A methionine in an exposed loop marked the binding site on the preprotein translocase subunit SecD from Subtercola. Beside its flexible, nonpolar side chain lay a stretch of open backbone, a hydrophobic patch and a strand available for pairing. Every structure and every change in binding described here came from computation, and none from experiment.

The target sequence was: MSFRTARLSVAFVAVLVLSGCASGTSPDASSSPGHARIGLAVSAACVAGSSTECVSVRGEGVLAPSSYEDAGVHDATVVENGGQTTVQVTFTDDGAAVLNTLTKQAVQAGSGARLILEVGGEIVGAPAVMEPIEGREVSIIVAPEDDAQTLVRSILGR

The starting design, a minibinder of 63 residues, was: MKKIKYKLLEEFYDEKNDDYYRLYLVTYYDDDDEPYLYRLYKFENGKWIPQPQIFKGQIYFGN

Backbone model:
């Protein structure tokens, strides 16, 4: 005769599951701007006469990137100084590593290369890179006609 | 009245694309720290055209 006493498990499952999930614990999802980021991609200025997938970025044609790498942002603030408006961005350590890698790649690709910046689902610029960025801090120069506070909100995921 | 000073830092040629560049330091004198920006220009069609650039931690999207 086989006595197996291991049949007591059924009742426990239903009760515990209910109590656990009822907490509705999205504790971090609400307040965390941990999604603060700038999307980065190395691309190129469009060649004259090209019909490839060119997008216009501030009046310049650039090749549409296939994907972006996210550079995590620790903080972004508007700074006004002498009539000039900048957005001071501090990247996370991981974000700074992404930025350093991609700025190095853009420099190596030559003067036709562009680093595309995407924030909040929109391309905000496509500058040429004259030297790699080695630090965590950058200053974004904001033209008078642009809204620096809107840029900060987009970077921070608002 | 604000004072703005342009100082040519570098002139260079990109042989691969046959492009001529000038890099300026632009200094404003109406601030204690004399804030400054880097401005890159490319020669196109007889004119020096401002370029969006990243240099020394500054990002300029152009205008």
């Amino acid at each position: 005769m086989s006595f197996r006493t291991a049949r007591l498990s059924v009742a426990f499952v239903a009760v515990l599951v209910l109590s656990g999930c009822a907490s509705g614990t999205s504790p971090d999802a609400s307040s965390s701007p941990g999604h603060a980021r700038i999307g980065l991609a190395v691309s190129a200025a469009c060649v004259a006469g090209s019909s490839t997938e060119c997008v216009s970025v501030r009046g310049e044609g650039v090749l549409a990137p296939s994907s972006y790498e996210d550079a995590g942002v620790h903080d972004a603030t508007v700074v006004e100084n002498g009539g000039q408006t900048t957005v001071q961005v501090t990247f996370t350590d991981d974000g700074a590593a992404v930025l350093n890698t991609l700025t190095k790649q853009a420099v190596q690709a030559g003067s036709g290369a562009r680093l595309i910046l995407e924030v909040g689902g929109e391309i905000v610029g496509a500058p040429a890179v004259m030297e790699p960025i080695e630090g965590r801090e950058v200053s974004i120069i904001v033209a008078p006609e642009d809204d620096a506070q809107t840029l900060v909100r987009s970077i921070l995921g608002r | 009245m604000k004072k703005i000073k342009y100082k040519l830092l570098e002139e260079f040629y990109d042989e691969k694309n046959d492009d001529y560049y000038r890099l300026y330091l632009v200094t404003y004198y109406d601030d204690d720290d004399e804030p400054y920006l880097y401005r890159l220009y490319k020669f196109e069609n007889g004119k020096w055209i401002p370029q969006p650039q990243i240099f020394k931690g500054q990002i300029y999207f152009g205008n």

The methionine was target Met130, and binder Phe12, Leu23, Leu40, Gln53 and Phe55 gathered around it. The binder loop from Pro52 to Gly57 ran along the neighboring target backbone and led into a strand that paired with target Ser139 and Ile141. Each design was made from the best one so far, the working design, and compared with it.

The first design carried Phe55Ile/Gly62Pro/Asn63Leu, and its predicted affinity fell sharply. Binder Phe55 had rested against target Met130 and Glu131, while Gly62 only grazed target Arg58, and Asn63 grazed Ala143 and Glu145. The variant could not be placed reliably on the target, so its contacts were unknown. Proline restricts the backbone and removes an amide hydrogen, which may have disturbed the binder's tail, but the three mutations could not be separated.

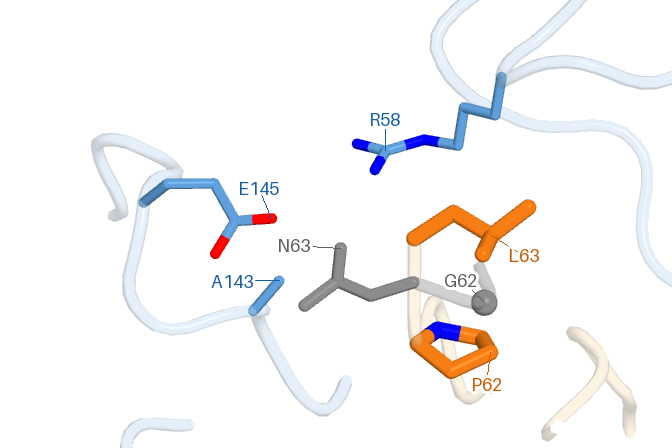
Asn63Leu and Gly62Pro are shown near target Arg58, Ala143 and Glu145, with old side chains in gray, new ones in orange and target residues in blue. Only one of the repeated predictions is pictured each time, with dashes for its possible hydrogen bonds; the description keeps to bonds found in a majority of the models.

Lys16Asp/Lys56Asp was expected to weaken binding. Binder position 16 lost a marginal contact with target Ala109. Position 56 kept its backbone hydrogen bond to target Glu131, but now held a carboxylate near that acidic side chain, and repulsion was a plausible cost. Elsewhere, binder Leu37 gained a contact with target Gln84, and Leu23 left Met130.

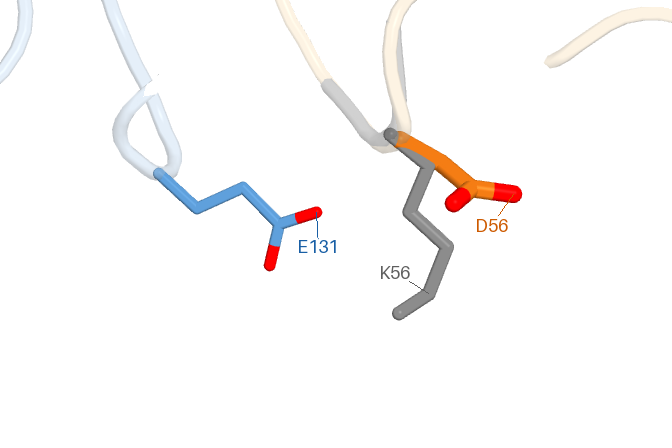
Lys56Asp is shown beside target Glu131.

Between Asp31Lys/Ile54Gln and the working design, the predicted advantage lay heavily with the working design. Binder Asp31 had no lasting contact. Ile54, however, had sat against target Pro127, Val129 and Ile133 while its backbone bonded to Ala128 and Met130. No dependable complex emerged for the variant. The likelier cause was glutamine, whose amide would give up water in this nonpolar patch for little return.

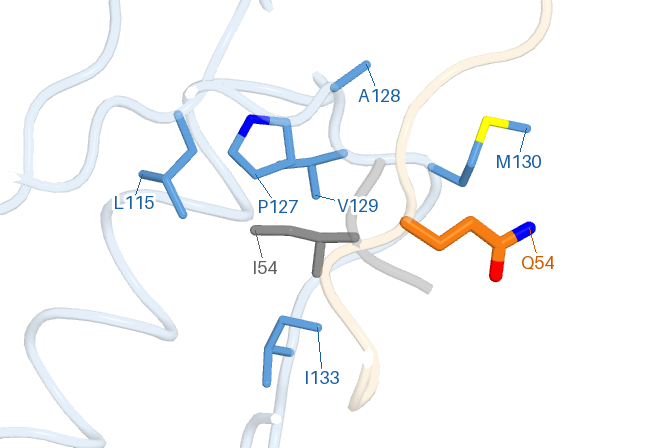
Ile54Gln is shown among target Leu115, Pro127, Ala128, Val129, Met130 and Ile133.

The modelled binding of the Tyr21Ser variant roughly paralleled that of the working design. Neither side chain at binder position 21 touched the target consistently. Binder Phe12 lost its contact with target Met130, and Asp14 and Asn17 lost hydrogen bonds to target Ser111, so these interactions appeared dispensable in this pose. The mutation was not kept.

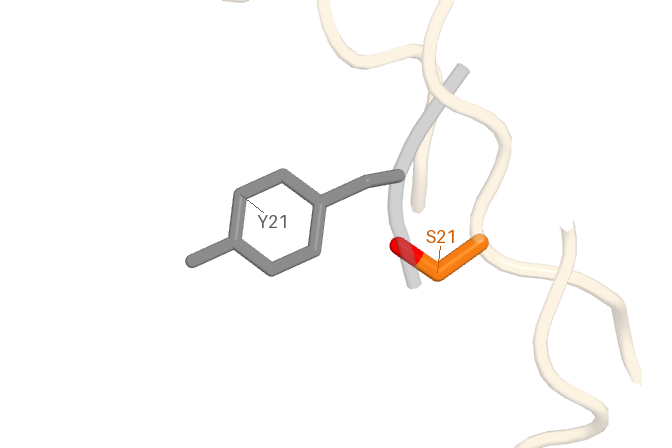
Tyr21Ser is shown with the old binder laid onto the new pose and no target residue close enough to draw.

What Leu40Val/Ile59Lys produced was far weaker predicted binding. Binder Leu40 had touched target Met130. Ile59 had lain against target Val138 and Ile140, with its backbone paired to Ser139 and Ile141. The variant's position was too uncertain to interpret, but a charge on the hydrophobic face of that strand pair would probably be costly, and the shorter valine may have added to the loss.

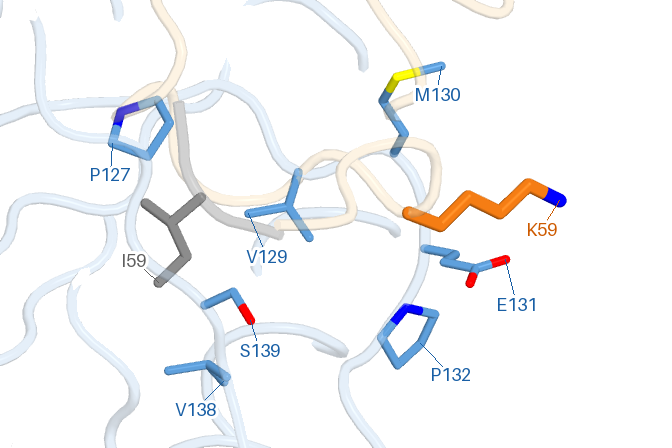
Ile59Lys, with the variant laid onto the earlier pose, is shown near target Pro127, Val129, Val138 and Ser139.

When Asp31Asn/Ile59Ala was introduced, computed binding was again greatly weakened, and no trustworthy pose remained. Binder Asp31 had lain outside the steady interface, so suspicion fell on position 59. Alanine adds no charge, but it cannot fill the space that isoleucine occupied against target Val138 and Ile140. Together with the lysine variant, this suggested a need for nonpolar bulk.

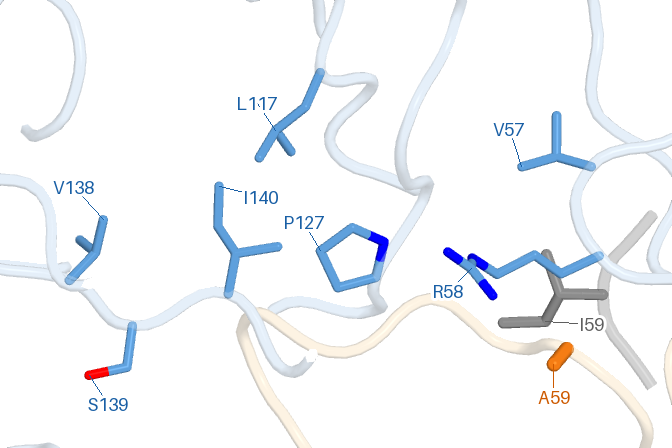
Ile59Ala is shown near target Leu117, Pro127, Val138, Ser139 and Ile140.

Phe55Glu came next, and predicted affinity dropped steeply. Here a lone mutation was enough to leave the binder without a well-defined placement. The ring had covered target Met130 and Glu131. Glutamate presumably offered the methionine a poor surface while bringing a like charge toward Glu131.

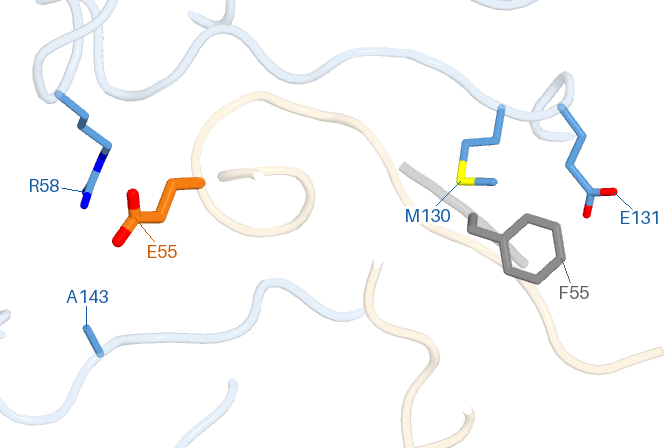
Phe55Glu, with the variant laid onto the earlier pose, is shown with target Met130 and Glu131.

Asp30Tyr/Gly57Phe was expected to weaken binding severely. Binder Asp30 had only brushed target Gly82, whereas Gly57 made a backbone hydrogen bond with target Ser139 where the loop entered the paired strand. Glycine fits tight spaces and adopts backbone angles that other residues resist. A phenyl ring may have been incompatible with that turn, although the variant gave no reliable structure to confirm it.

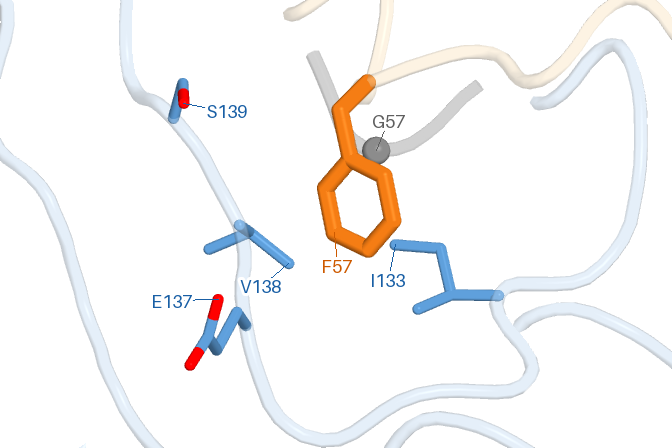
Gly57Phe, with the variant laid onto the earlier pose, is shown near target Ile133, Glu137, Val138 and Ser139.

Against Leu37Phe/Lys56Tyr, the working design held a large predicted advantage. Binder Leu37 had leaned on target Ile141, and Lys56 had bonded to target Glu131 through its backbone. Either aromatic ring might have crowded the interface, but the variant did not settle into a credible complex, and the old contacts did not single out a cause.

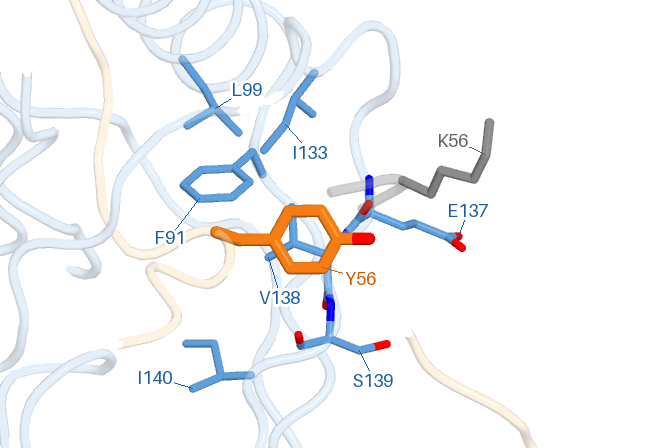
Lys56Tyr, with the variant laid onto the earlier pose, is shown near target Ile133, Glu137, Val138 and Ile140.

The Pro35Phe/Phe55Met variant about matched the working design in computed binding. Binder Pro35 had scarcely reached target Asn81, while phenylalanine spread over Asn81, Gln84, Thr86 and Ile141. Met55 preserved the contacts with target Met130 and Glu131, suggesting that position 55 did not require a ring. Binder Asp30 and Lys56 also gained packing against target Gly82 and Glu131, respectively, and Leu23 lost Met130. The broader contact brought no clear net benefit, and the starting design stayed in place.

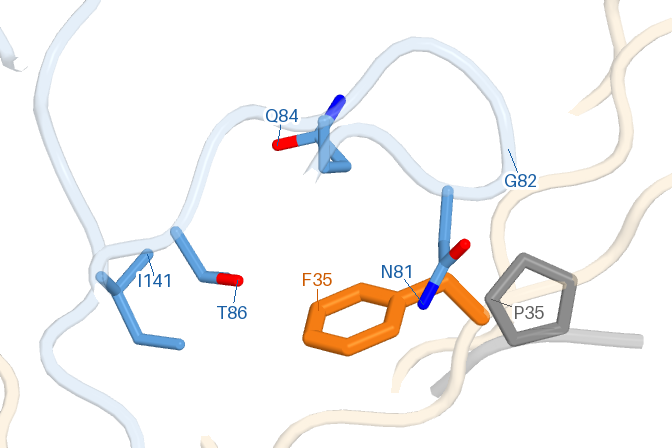
Pro35Phe is shown against target Asn81, Gly82, Gln84, Thr86 and Ile141.

Gln58Asn/Phe61Lys/Asn63Leu produced much weaker modelled binding, with no convincing placement. Binder Gln58 and Asn63 had touched the target only lightly. Phe61 had occupied a largely nonpolar hollow formed by target Arg58, Leu117, Val124, Gly125, Pro127 and Ile140. Lysine there would bring a positive charge among hydrophobic groups and near an arginine, which made it the most plausible cause.

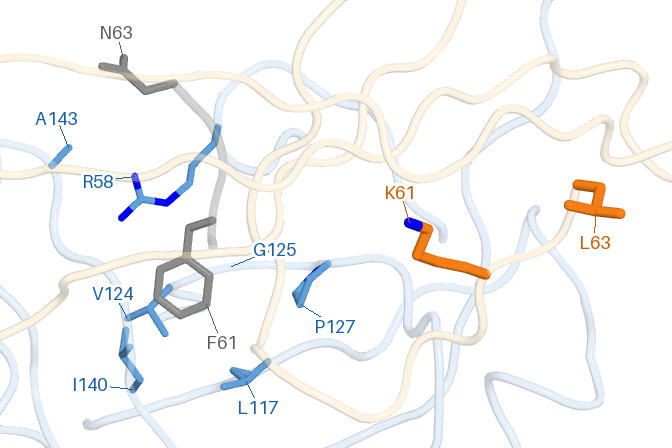
Phe61Lys and Asn63Leu, with the variant laid onto the earlier pose, are shown near target Arg58, Leu117, Val124, Ile140 and Ala143.

When Phe61Leu was introduced, predicted binding improved. Leucine kept the contacts with target Arg58, Val124 and Ile140 and gave up those with Leu117, Gly125 and Pro127. The backbones of binder Leu61 and Gly62 now formed hydrogen bonds to Arg58, and binder Ile59 reached Leu117. A smaller side chain that was still hydrophobic apparently let this end of the strand seat better. This variant became the working design.

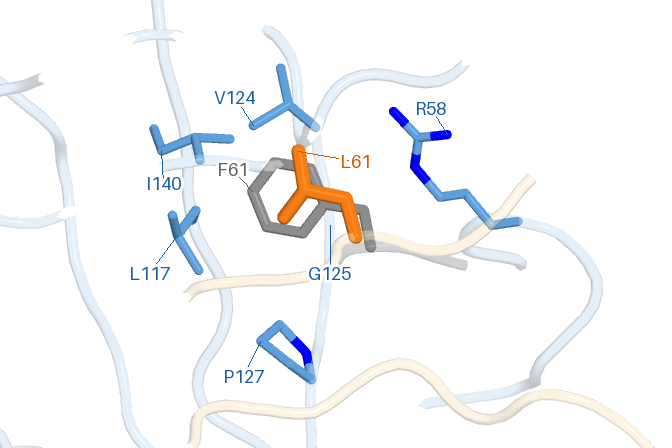
Phe61Leu, with the old binder laid onto the new pose, is shown among target Arg58, Leu117, Val124, Gly125, Pro127 and Ile140.

Glu10Val/Gly57Gln/Gln58Thr followed, and computed affinity worsened greatly. Binder Glu10 had made no persistent contact, and Gln58 had only skimmed target Ser139 and Ile141. The variant's pose was unresolved. As in the phenylalanine variant, the glycine bonded to Ser139 had been replaced, which strengthened the case for Gly57 without isolating it.

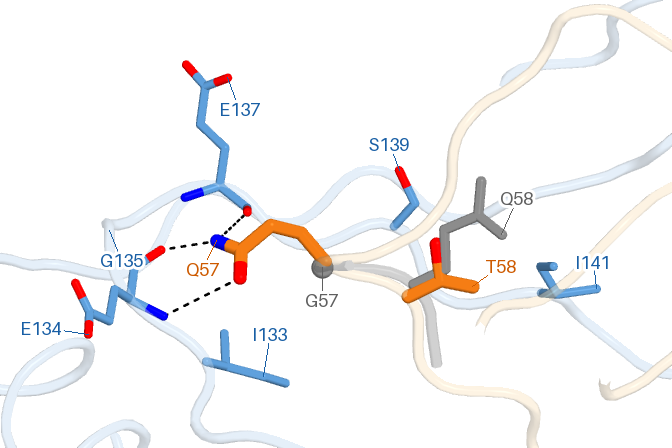
Gly57Gln and Gln58Thr are shown near target Ile133, Glu137, Ser139 and Ile141.

Gln53Pro/Phe55Tyr was expected to improve binding. Binder Gln53 had lain against target Met130, whereas proline only brushed Pro127, Ala128 and Met130. Tyr55 retained the contacts with Met130 and Glu131. The pose shifted, bringing binder Asp14 and Tyr21 against target Ser111, with Tyr21 hydrogen bonded to its backbone. Binder Leu23, Pro35 and Leu61 lost packing against target Met130, Asn81 and Arg58, respectively. Proline may have stiffened the loop in a useful shape, but neither mutation could be credited alone. Both were carried forward.

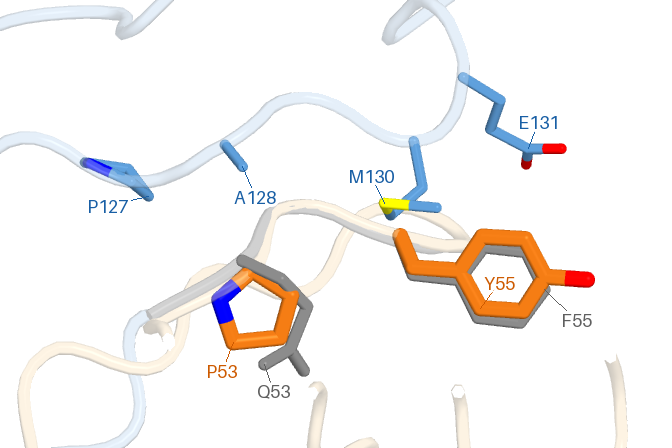
Phe55Tyr and Gln53Pro are shown beside target Pro127, Ala128, Met130 and Glu131.

The predicted comparison of Tyr21Ala/Gln51Leu/Gln58Glu with the working design strongly favored the latter. Binder Tyr21 now engaged target Ser111, Gln51 bonded to target Arg114 and touched Ala128, and Gln58 rested on target Ile141. The variant had no secure pose. Shortening Tyr21 had been tolerated while it lay idle, but may have mattered once it joined the interface. The lost amide at position 51 or the new charge at 58 could also have contributed.

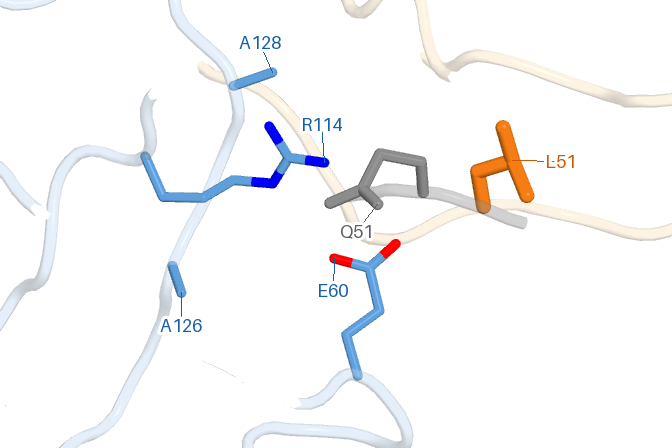
Gln51Leu is shown near target Glu60, Arg114, Ala126 and Ala128.

The Gln51Ile/Ile54Leu/Tyr55Ile variant outperformed the working design in modelled binding. Binder Ile51 exchanged the hydrogen bond to target Arg114 for packing against Glu60 and Arg114. Binder Tyr21 gained a hydrogen bond to that arginine, and Lys42 formed a salt bridge with Glu60. Leu54 lost target Leu115 but kept Pro127, Val129, Ile133 and the backbone bonds, while Ile55 touched only Met130. Binder Ile59 traded target Ile140 for Pro127. The gain belonged to the set, and all three mutations were kept. The tolerance of Ile55 here also hinted that the tail mutations had caused the first design's loss.

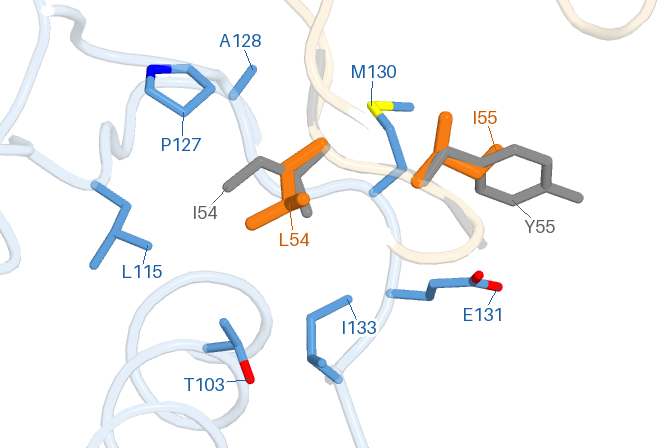
Ile54Leu and Tyr55Ile are shown near target Leu115, Pro127, Met130, Glu131 and Ile133.

This design was the best overall, with a confidently modelled interface and far better predicted binding than the start. It carried Gln51Ile/Gln53Pro/Ile54Leu/Phe55Ile/Phe61Leu.

Its sequence was: MKKIKYKLLEEFYDEKNDDYYRLYLVTYYDDDDEPYLYRLYKFENGKWIPIPPLIKGQIYLGN

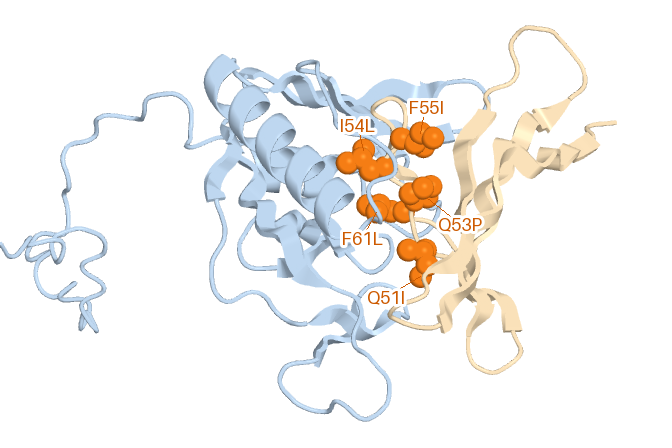
The final complex is shown with the target in pale blue, the binder in pale orange and the side chains that differ from the start as orange spheres.

The predictions favored a binder whose backbone, from Pro52 to Leu61, followed target Ala128 to Glu131 and paired with Ser139 and Ile141, supported by nonpolar side chains. Binder position 54 suited leucine or isoleucine against target Pro127, Val129 and Ile133. Position 55 accepted several uncharged, largely hydrophobic residues over Met130. Position 59 favored isoleucine against Val138, and position 61 preferred leucine to phenylalanine beside Arg58 and Ile140. Glycine appeared the safest choice at 57. At the rim, the best design held Pro53 in the loop and used Tyr21, Lys42 and Ile51 to engage target Ser111, Arg114 and Glu60. The predictions argued against acidic residues near target Glu131 and, from designs with several mutations, against glutamine at 54, lysine at 59 or 61, and too small a side chain at 59.